Side-chain chemistry at a nanobody's interface with ribosomal protein bL17

Target, bacterial large ribosomal subunit protein bL17: MEHHKKFRKFGRTADYRKAFVWNLTRSLLLHGRIKTTATRAKEIRSFAEKMITRAKRDTLANRRLMLEKFDAKTVKKLFSEIAPLYKERPGGYTRILKWGNRKNDAAAVSIIELVK

Starting binder, a nanobody (VHH): QVQLVESGGGLAKPGGSLRLSCVATGTIVELLEMGWYRQAPGKDRELVAEILNARYAEYADSVKGRFTISRDDAKNAVYLQMSDLKSEDTAVYYCNIEGLVLEGGIAELQSYWGQGTRVTVSS

A model of the two together, with the target as the first chain:
């Protein structure tokens, strides 16, 4: 078996990797559901759940914290539309559904969605 | 269908400049990451530069200070400004765009590759 068929990548900074995950989390919040790799879906879930839990307390401090990472449209949606839906729920605001594997690299694919 | 079209390659002398362009056609709901890769004959494809936004771009050590990546989301485009070209920059350059595309009503993260544009640097 040949183990040499891979893309070579230089190491990304931790900041760059985090920014990518924040961008996908923003996409989940804006679209309600997205399809991506299973690994990425798990990373997004962790961030999204923490963000929704924090946004259930709608304070100036919490809005300012989210504005450091997200645009105003996303922050408004998070606090005004998304978080209120889960006021009575202590967690579990997202669901991951297996979808299969990609043809090219056999990466596991999942849908991540906001519950409801 | 999404298609990527690269342009701007060609012949250059050492110390010269070229500007590569890559434009995506088709329906992309959201552009996430864009980048340039290159492949010299007999070598593996390697990352040259990638960009999430104006704040977050990364470069291979071999091109830092000489190449600049930029993106124009209104045009679905990514660019590579290459300066101070060297013979080791000779390769086929491929653009890569990662974005969300609607598939059956679901935004799916997809990765697209261009066909490549040749850059040759020789004296």
């Amino acid at each position: 078996m040949e183990h040499h068929k891979k893309f070579r990548k230089f190491g990304r900074t931790a900041d760059y990797r985090k920014a990518f995950v924040w961008n996908l989390t923003r996409s989940l919040l804006l679209h309600g559901r997205i399809k991506t790799t299973a690994t990425r879906a798990k990373e997004i879930r962790s961030f999204a759940e923490k963000m929704i839990t924090r946004a259930k307390r709608d304070t100036l401090a919490n809005r300012r914290l989210m504005l450091e990472k997200f645009d105003a449209k996303t922050v408004k949606k998070l606090f005004s539309e998304i978080a209120p839906l889960y006021k009575e729920r202590p967690g579990g605001y997202t669901r991951i559904l297996k979808w299969g594997n990609r043809k090219n690299d056999a990466a596991a694919v999942s849908i991540i969605e906001l519950v409801k | 269908q999404v298609q990527l079209v690269e342009s701007g390659g060609g012949l250059a002398k050492p110390g010269g400049s070229l500007r590569l362009s890559c434009v995506a056609t088709g329906t992309i709901v959201e552009l996430l990451e864009m980048g340039w890769y290159r492949q010299a004959p007999g070598k593996d494809r390697e990352l040259v530069a990638e960009i999430l936004n104006a704040r977050y771009a990364e470069y291979a050590d071999s091109v830092k200070g000489r190449f600049t990546i930029s993106r124009d989301d209104a045009k679905n485009a990514v660019y590579l400004q290459m300066s101070d070209l060297k013979s080791e920059d000779t390769a086929v350059y491929y653009c890569n765009i990662e974005g969300l595309v609607l598939e059956g009503g679901i935004a799916e993260l997809q990765s697209y590759w261009g066909q490549g544009t040749r850059v040759t640097v020789s004296s």

Residues are numbered sequentially along each chain, not by an antibody scheme. Nothing was measured in a lab: every structure and outcome was a computed prediction.

The site ran from a target loop containing F10, R12 and T13, along a helical surface containing Y16, F20, L24, R26 and H31, to a strand spanning R33 to T36. The binder's CDR2 lay against the loop and the Y16 region, CDR1 followed the helical surface, and CDR3 paired with the strand. Each trial mutated the best design so far, called the parent, and was compared with it.

1. The binder mutations V29H in CDR1 and Y56K in CDR2 left predicted affinity about the same. Position 29 only grazed target H31 with either residue. Y56 had rested against target D15, Y16 and A19; lysine kept the latter two contacts and formed a salt bridge with D15, while binder L47 lost contact with target F10. The new charge pair brought no net gain, and the parent stayed.

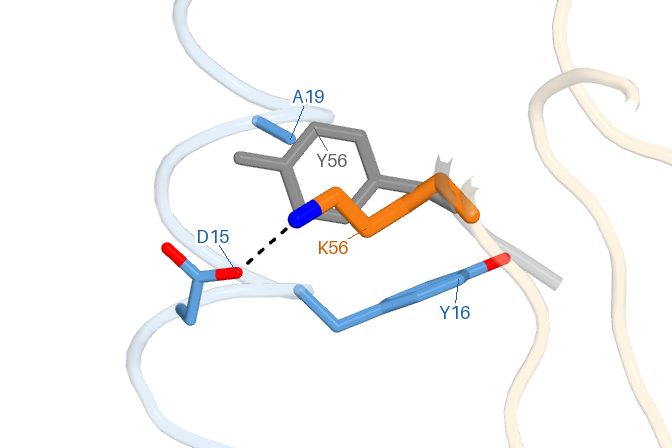
Y56K beside target D15, Y16 and A19, with the old side chain gray, the new one orange and target residues blue. Only one of the repeated predictions is pictured each time, with dashes for its possible hydrogen bonds; the text counts only contacts that most of the models share.

2. Y56I, at the same CDR2 position, was predicted to be tolerated, with no gain. The shorter isoleucine reached only target Y16, and binder E58 lost its hydrogen bond to the backbone of target T13. The tyrosine's wider coverage therefore seemed dispensable. The parent was unchanged.

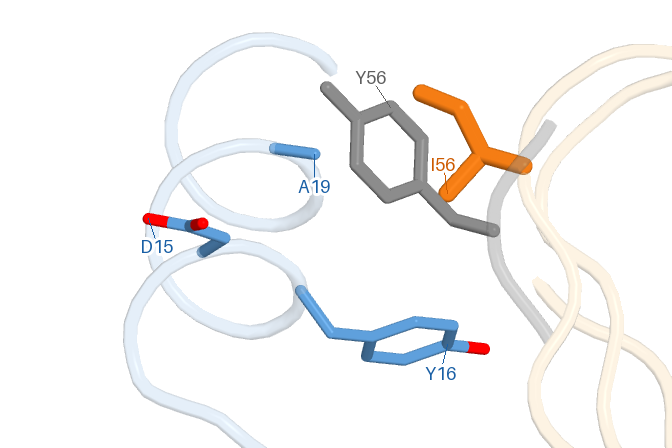
Y56I with target D15, Y16 and A19.

3. With E108Y in CDR3, predicted affinity fell sharply. Tyrosine still lay against target K35 but could not reproduce the glutamate's salt bridge. Binder A107 gained a backbone hydrogen bond with target R33, but binder E30, E33 and E58 lost interactions with target S27, F20 and T13, respectively. The charge pair probably helped to position the whole nanobody. The mutation was dropped.

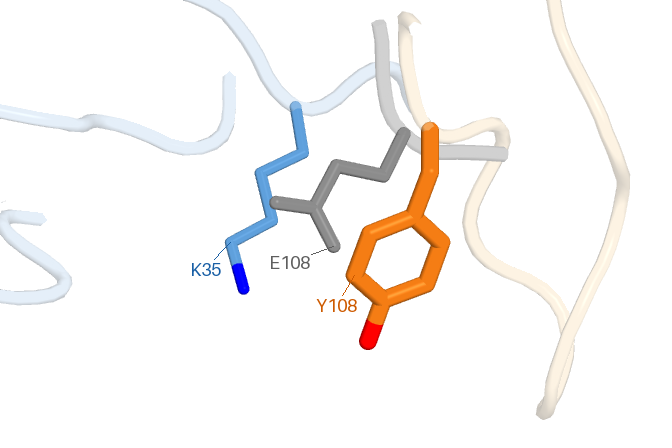
E108Y next to target K35.

4. E30R in CDR1 gave a far poorer predicted binder and was discarded. The glutamate had formed a salt bridge with target R26 and hydrogen bonds to target S27 and H31. The mutant could not be placed reliably on the target, so its contacts were unknown. Repulsion was a plausible cause, since the mutation put a positive charge where R26 had met a negative one.

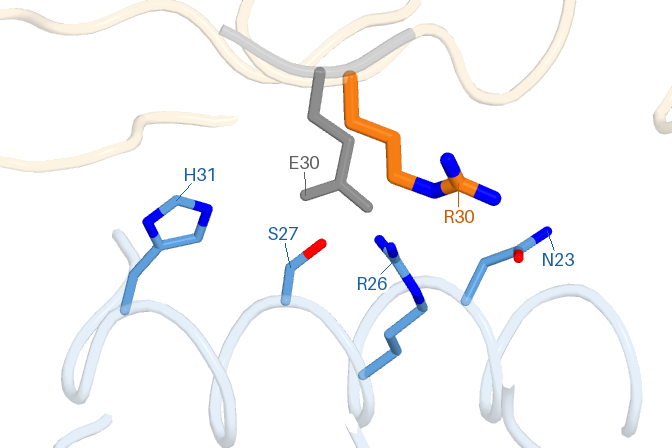
E30R and target N23, R26, S27 and H31.

5. E33G in CDR1 ranked about level with the parent, which was kept. Glycine gave up a salt bridge to target R12, a hydrogen bond to target Y16 and close packing against Y16 and F20. Binder L32 and L109 both gained contact with target F20, which may have compensated. Binder E50 had also paired with R12 in the parent, perhaps making E33's charge redundant.

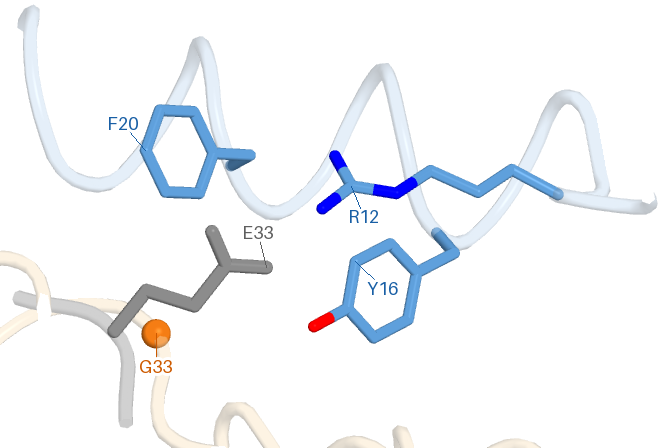
E33G near target R12, Y16 and F20.

6. I106P in CDR3 was predicted to be damaging and was not kept. Isoleucine had lain along target R33, I34 and K35, whereas proline touched R33 and I111 and left the other two. Proline also restricts the backbone, which may have been awkward beside binder A107, a residue hydrogen-bonded to the target strand.

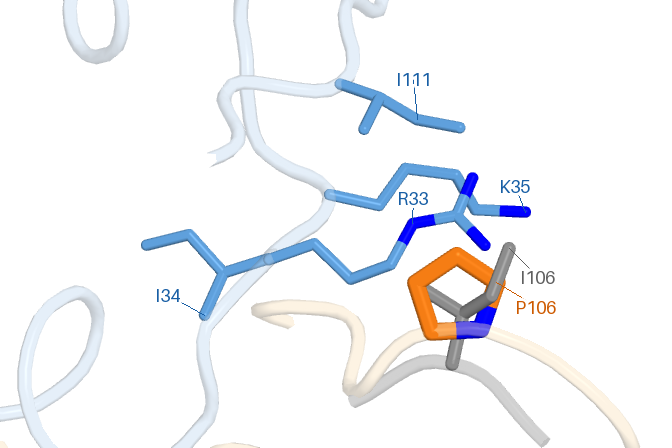
I106P with target R33, I34, K35 and I111.

7. The CDR1 mutant L32D was predicted to bind worse, so the parent remained. Leucine had sat against target L24; aspartate made only marginal contact with target F20, N23 and L24. Binder E30 lost its hydrogen bond to target S27 and binder L109 lost L24, although framework Y37 reached target F7. A carboxylate is costly to strip of water, and this largely nonpolar patch probably offered little in return.

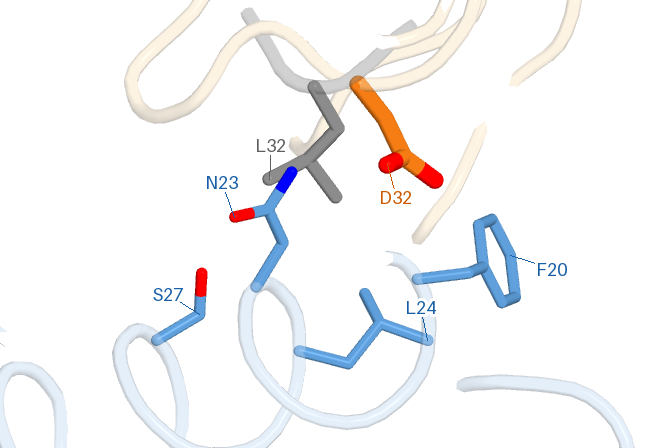
L32D facing target F20, N23, L24 and S27.

8. Predicted affinity rose with L32I, at the same CDR1 position. Isoleucine kept the contact with target L24 and added target F20. Leucine and isoleucine are similar in size and hydrophobicity, so the gain probably came from shape, with branching nearer the backbone fitting this patch more closely. The L32I design became the parent.

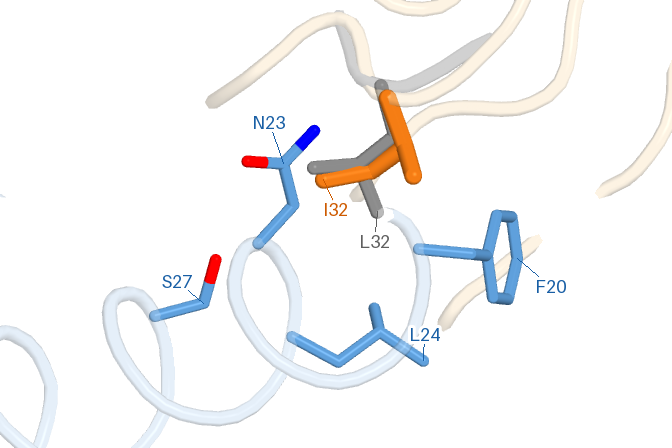
L32I facing target F20, N23, L24 and S27.

9. Y56F in CDR2 and A107V in CDR3 together made little difference to predicted affinity. Phenylalanine covered target D15, Y16 and A19 as tyrosine had. Valine kept the backbone hydrogen bond with target K35 and added packing against target H31 and I34, while binder I106 gained contact with K35. The extra packing brought no net benefit, and neither mutation was kept.

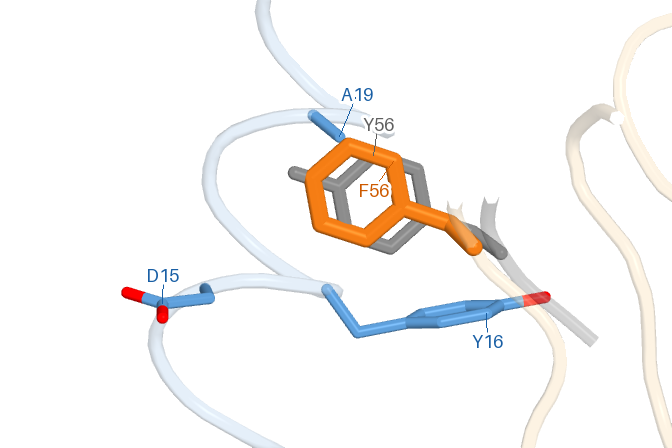
Y56F alongside target D15, Y16 and A19.

10. L100F in CDR3 produced a better predicted binder. Leucine had only brushed target S27 and H31, but phenylalanine settled against target L24, S27 and I34. The larger ring apparently filled a mostly hydrophobic space between helix and strand that leucine had left open. The new parent carried L32I and L100F.

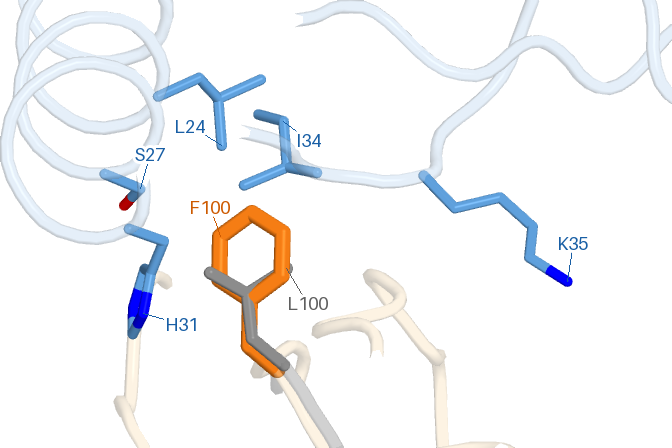
L100F among target L24, S27, H31, I34 and K35.

11. Combining E50K in CDR2 with L109F in CDR3 left the ranking essentially unchanged, and the parent stood. Position 50 lay against target Y16 with either charge. F109 retained leucine's contacts with target L24, T36 and R40 and its backbone hydrogen bond with target K35, and added target F20. Meanwhile, binder E98 lost its salt bridge to target R40, and binder E30 and E58 loosened their hold on target H31 and T13, respectively. Both mutations may have been neutral, or their effects may have cancelled.

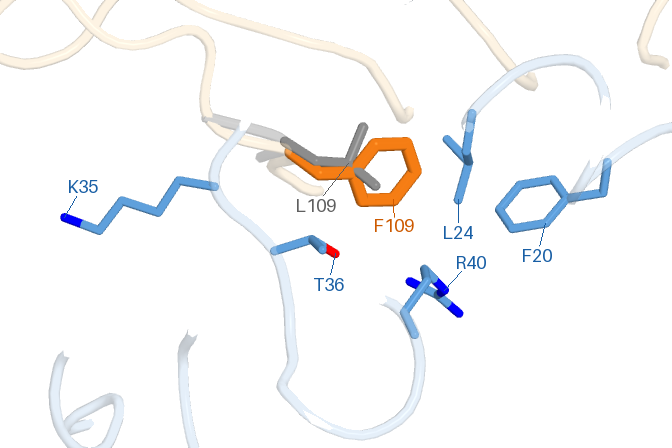
L109F with target F20, L24, K35, T36 and R40.

12. E58L in CDR2 with L109A in CDR3 was predicted to bind about as well as the parent. L58 stayed against target R12 and Y16 but lost the glutamate's hydrogen bonds to target T13. A109 lost the packing against target L24, T36 and R40, keeping only the backbone bond with K35. Contact with target N23 passed from binder I32 to L52. The contacts did not explain why these losses cost so little. The pair was not adopted.

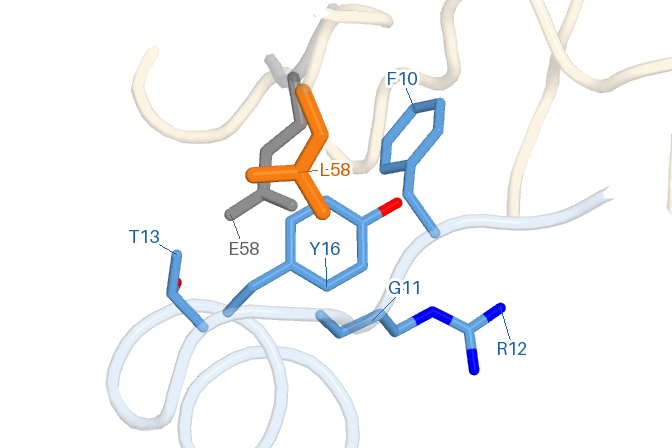
E58L beside target F10, G11, R12, T13 and Y16.

13. I51M in CDR2 and I106Y in CDR3 ranked worse together and were dropped. Position 51 hardly reached target Y16 before or after. Y106 hydrogen-bonded to target R33 and lay against target R33, W99 and I111, but gave up I34 and K35. Proline had lost those same contacts in trial 6, suggesting that they mattered, although I51M could have contributed.

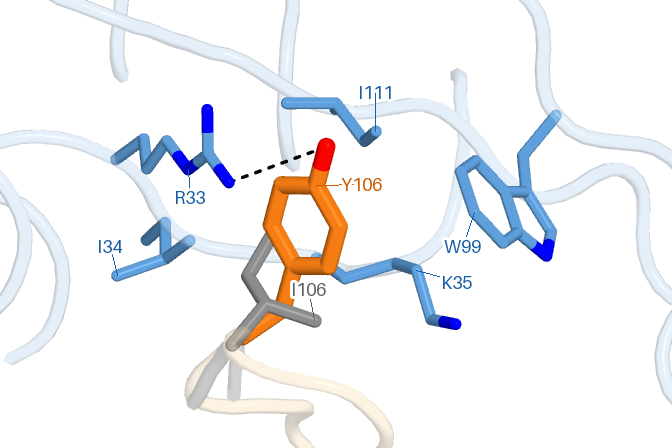
I106Y with target R33, I34, K35, W99 and I111.

14. The pairing of E30D in CDR1 with L109F in CDR3 was predicted to be advantageous. The shorter aspartate kept the salt bridge with target R26 and the hydrogen bonds to S27 and H31. Its packing shifted from S27 to H31, which binder V29 now also contacted. F109 made the same contacts as leucine, this time without target F20, and binder E98 again lost its salt bridge to target R40. A snugger CDR1 might explain the gain, but neither mutation was tested alone. Both joined the parent.

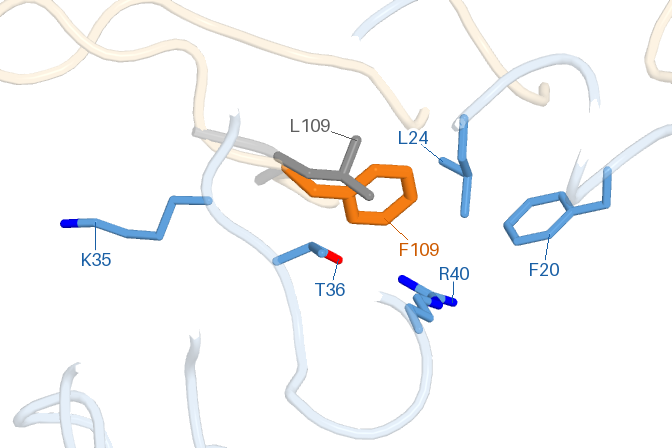
L109F near target F20, L24, K35, T36 and R40.

15. With I51L and Y56F, both in CDR2, predicted affinity fell, and the parent was retained. F56 preserved the contacts with target D15, Y16 and A19, while position 51 lost its already faint contact with target Y16. Binder E50 also left Y16, and binder E58 lost its hydrogen bonds to target T13. Because Y56F had been tolerated in trial 9, suspicion fell on I51L, perhaps through a change in CDR2's shape, though the backgrounds differed.

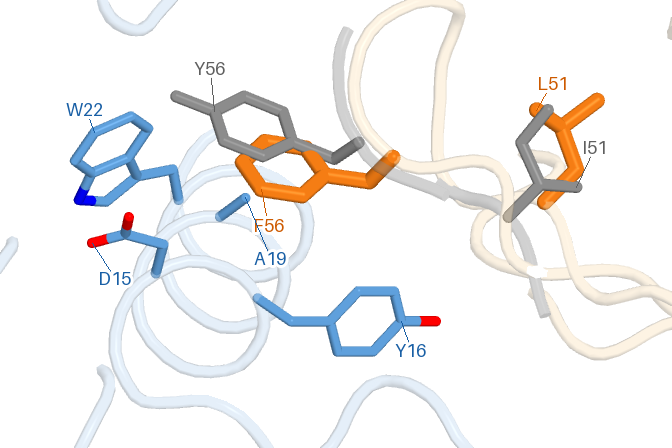
Y56F and I51L with target D15, Y16, A19 and W22.

16. L52I in CDR2 was predicted to be neutral. Isoleucine covered target Y16, A19 and F20 just as leucine had. The backbones of binder I32 and I51 gained hydrogen bonds to target N23 and Y16, respectively, and binder E98 paired with target K5, while binder D30 lost its packing against target H31. Either isomer seemed to fit here, and the parent kept leucine.

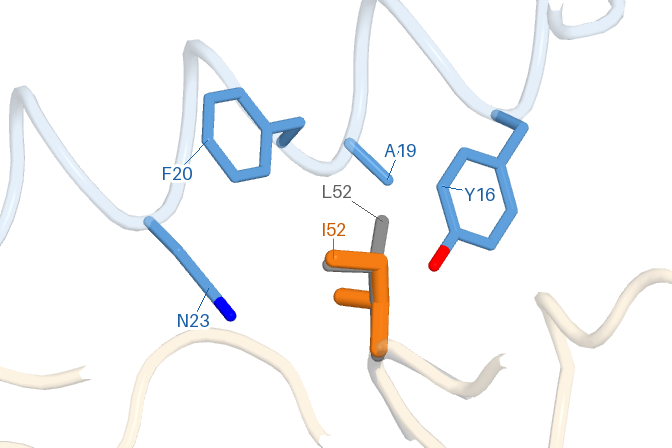
L52I against target Y16, A19, F20 and N23.

17. D30Q in CDR1 with L52P in CDR2 was predicted to bind far worse and was discarded. Glutamine hydrogen-bonded to target S27 and the backbone of N23, but lost the R26 salt bridge and the H31 contacts. Proline kept target Y16 and gained a backbone hydrogen bond to N23, but left A19 and F20. Binder E33 and E58 lost contacts too. The missing charge fitted the lesson of E30R, although proline's reduced packing and rigid backbone could also have been responsible.

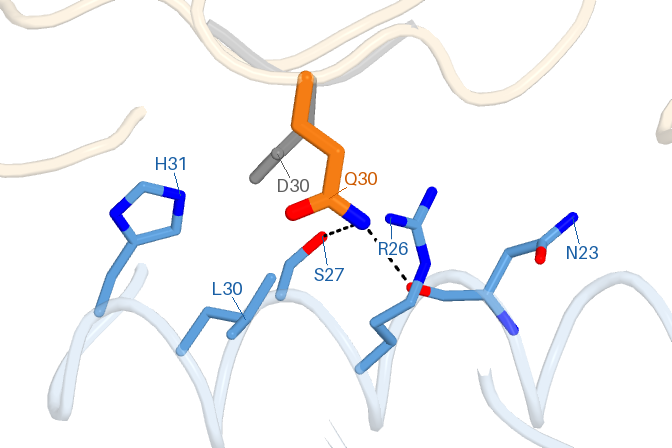
D30Q with target N23, R26, S27, L30 and H31.

The best design overall was that of trial 14, carrying E30D, L32I, L100F and L109F. It ranked far better than the start, and its interface was predicted with confidence.

Final binder: QVQLVESGGGLAKPGGSLRLSCVATGTIVDLIEMGWYRQAPGKDRELVAEILNARYAEYADSVKGRFTISRDDAKNAVYLQMSDLKSEDTAVYYCNIEGFVLEGGIAEFQSYWGQGTRVTVSS

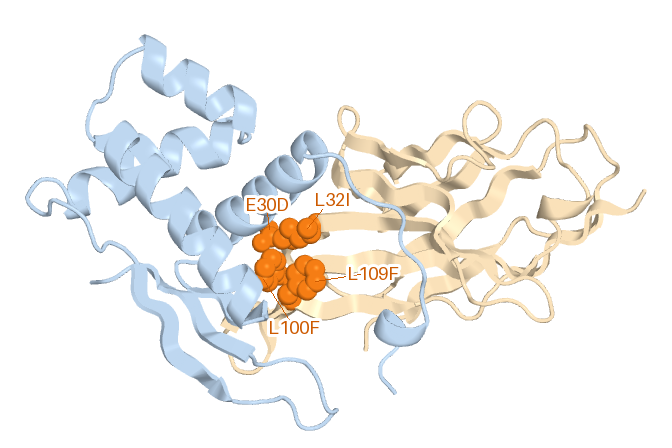
The whole final complex, with the target pale blue, the binder pale orange and the side chains that differ from the start shown as orange spheres.

For this target, the predictions favored a hydrophobic centre flanked by well-placed acids. The binder needed a negative charge at 30, facing target R26, S27 and H31, and favored glutamate at 108, facing target K35. Between them, target F20, L24 and I34 were best served by isoleucine at binder position 32 and phenylalanine at 100. Isoleucine at 106 suited the target strand, while binder residues 107 and 109 held the backbone of target K35 with every side chain tried there. Leucine or isoleucine suited binder position 52, over target Y16, A19 and F20.

Binder positions 33, 50, 56, 58 and 109 were more permissive, although several were varied only in pairs. The predictions argued against removing or reversing the charges at 30 and 108, putting an acid at 32, or using proline at 106. With less certainty, they also disfavored tyrosine at 106, proline at 52 and replacing the binder's I51.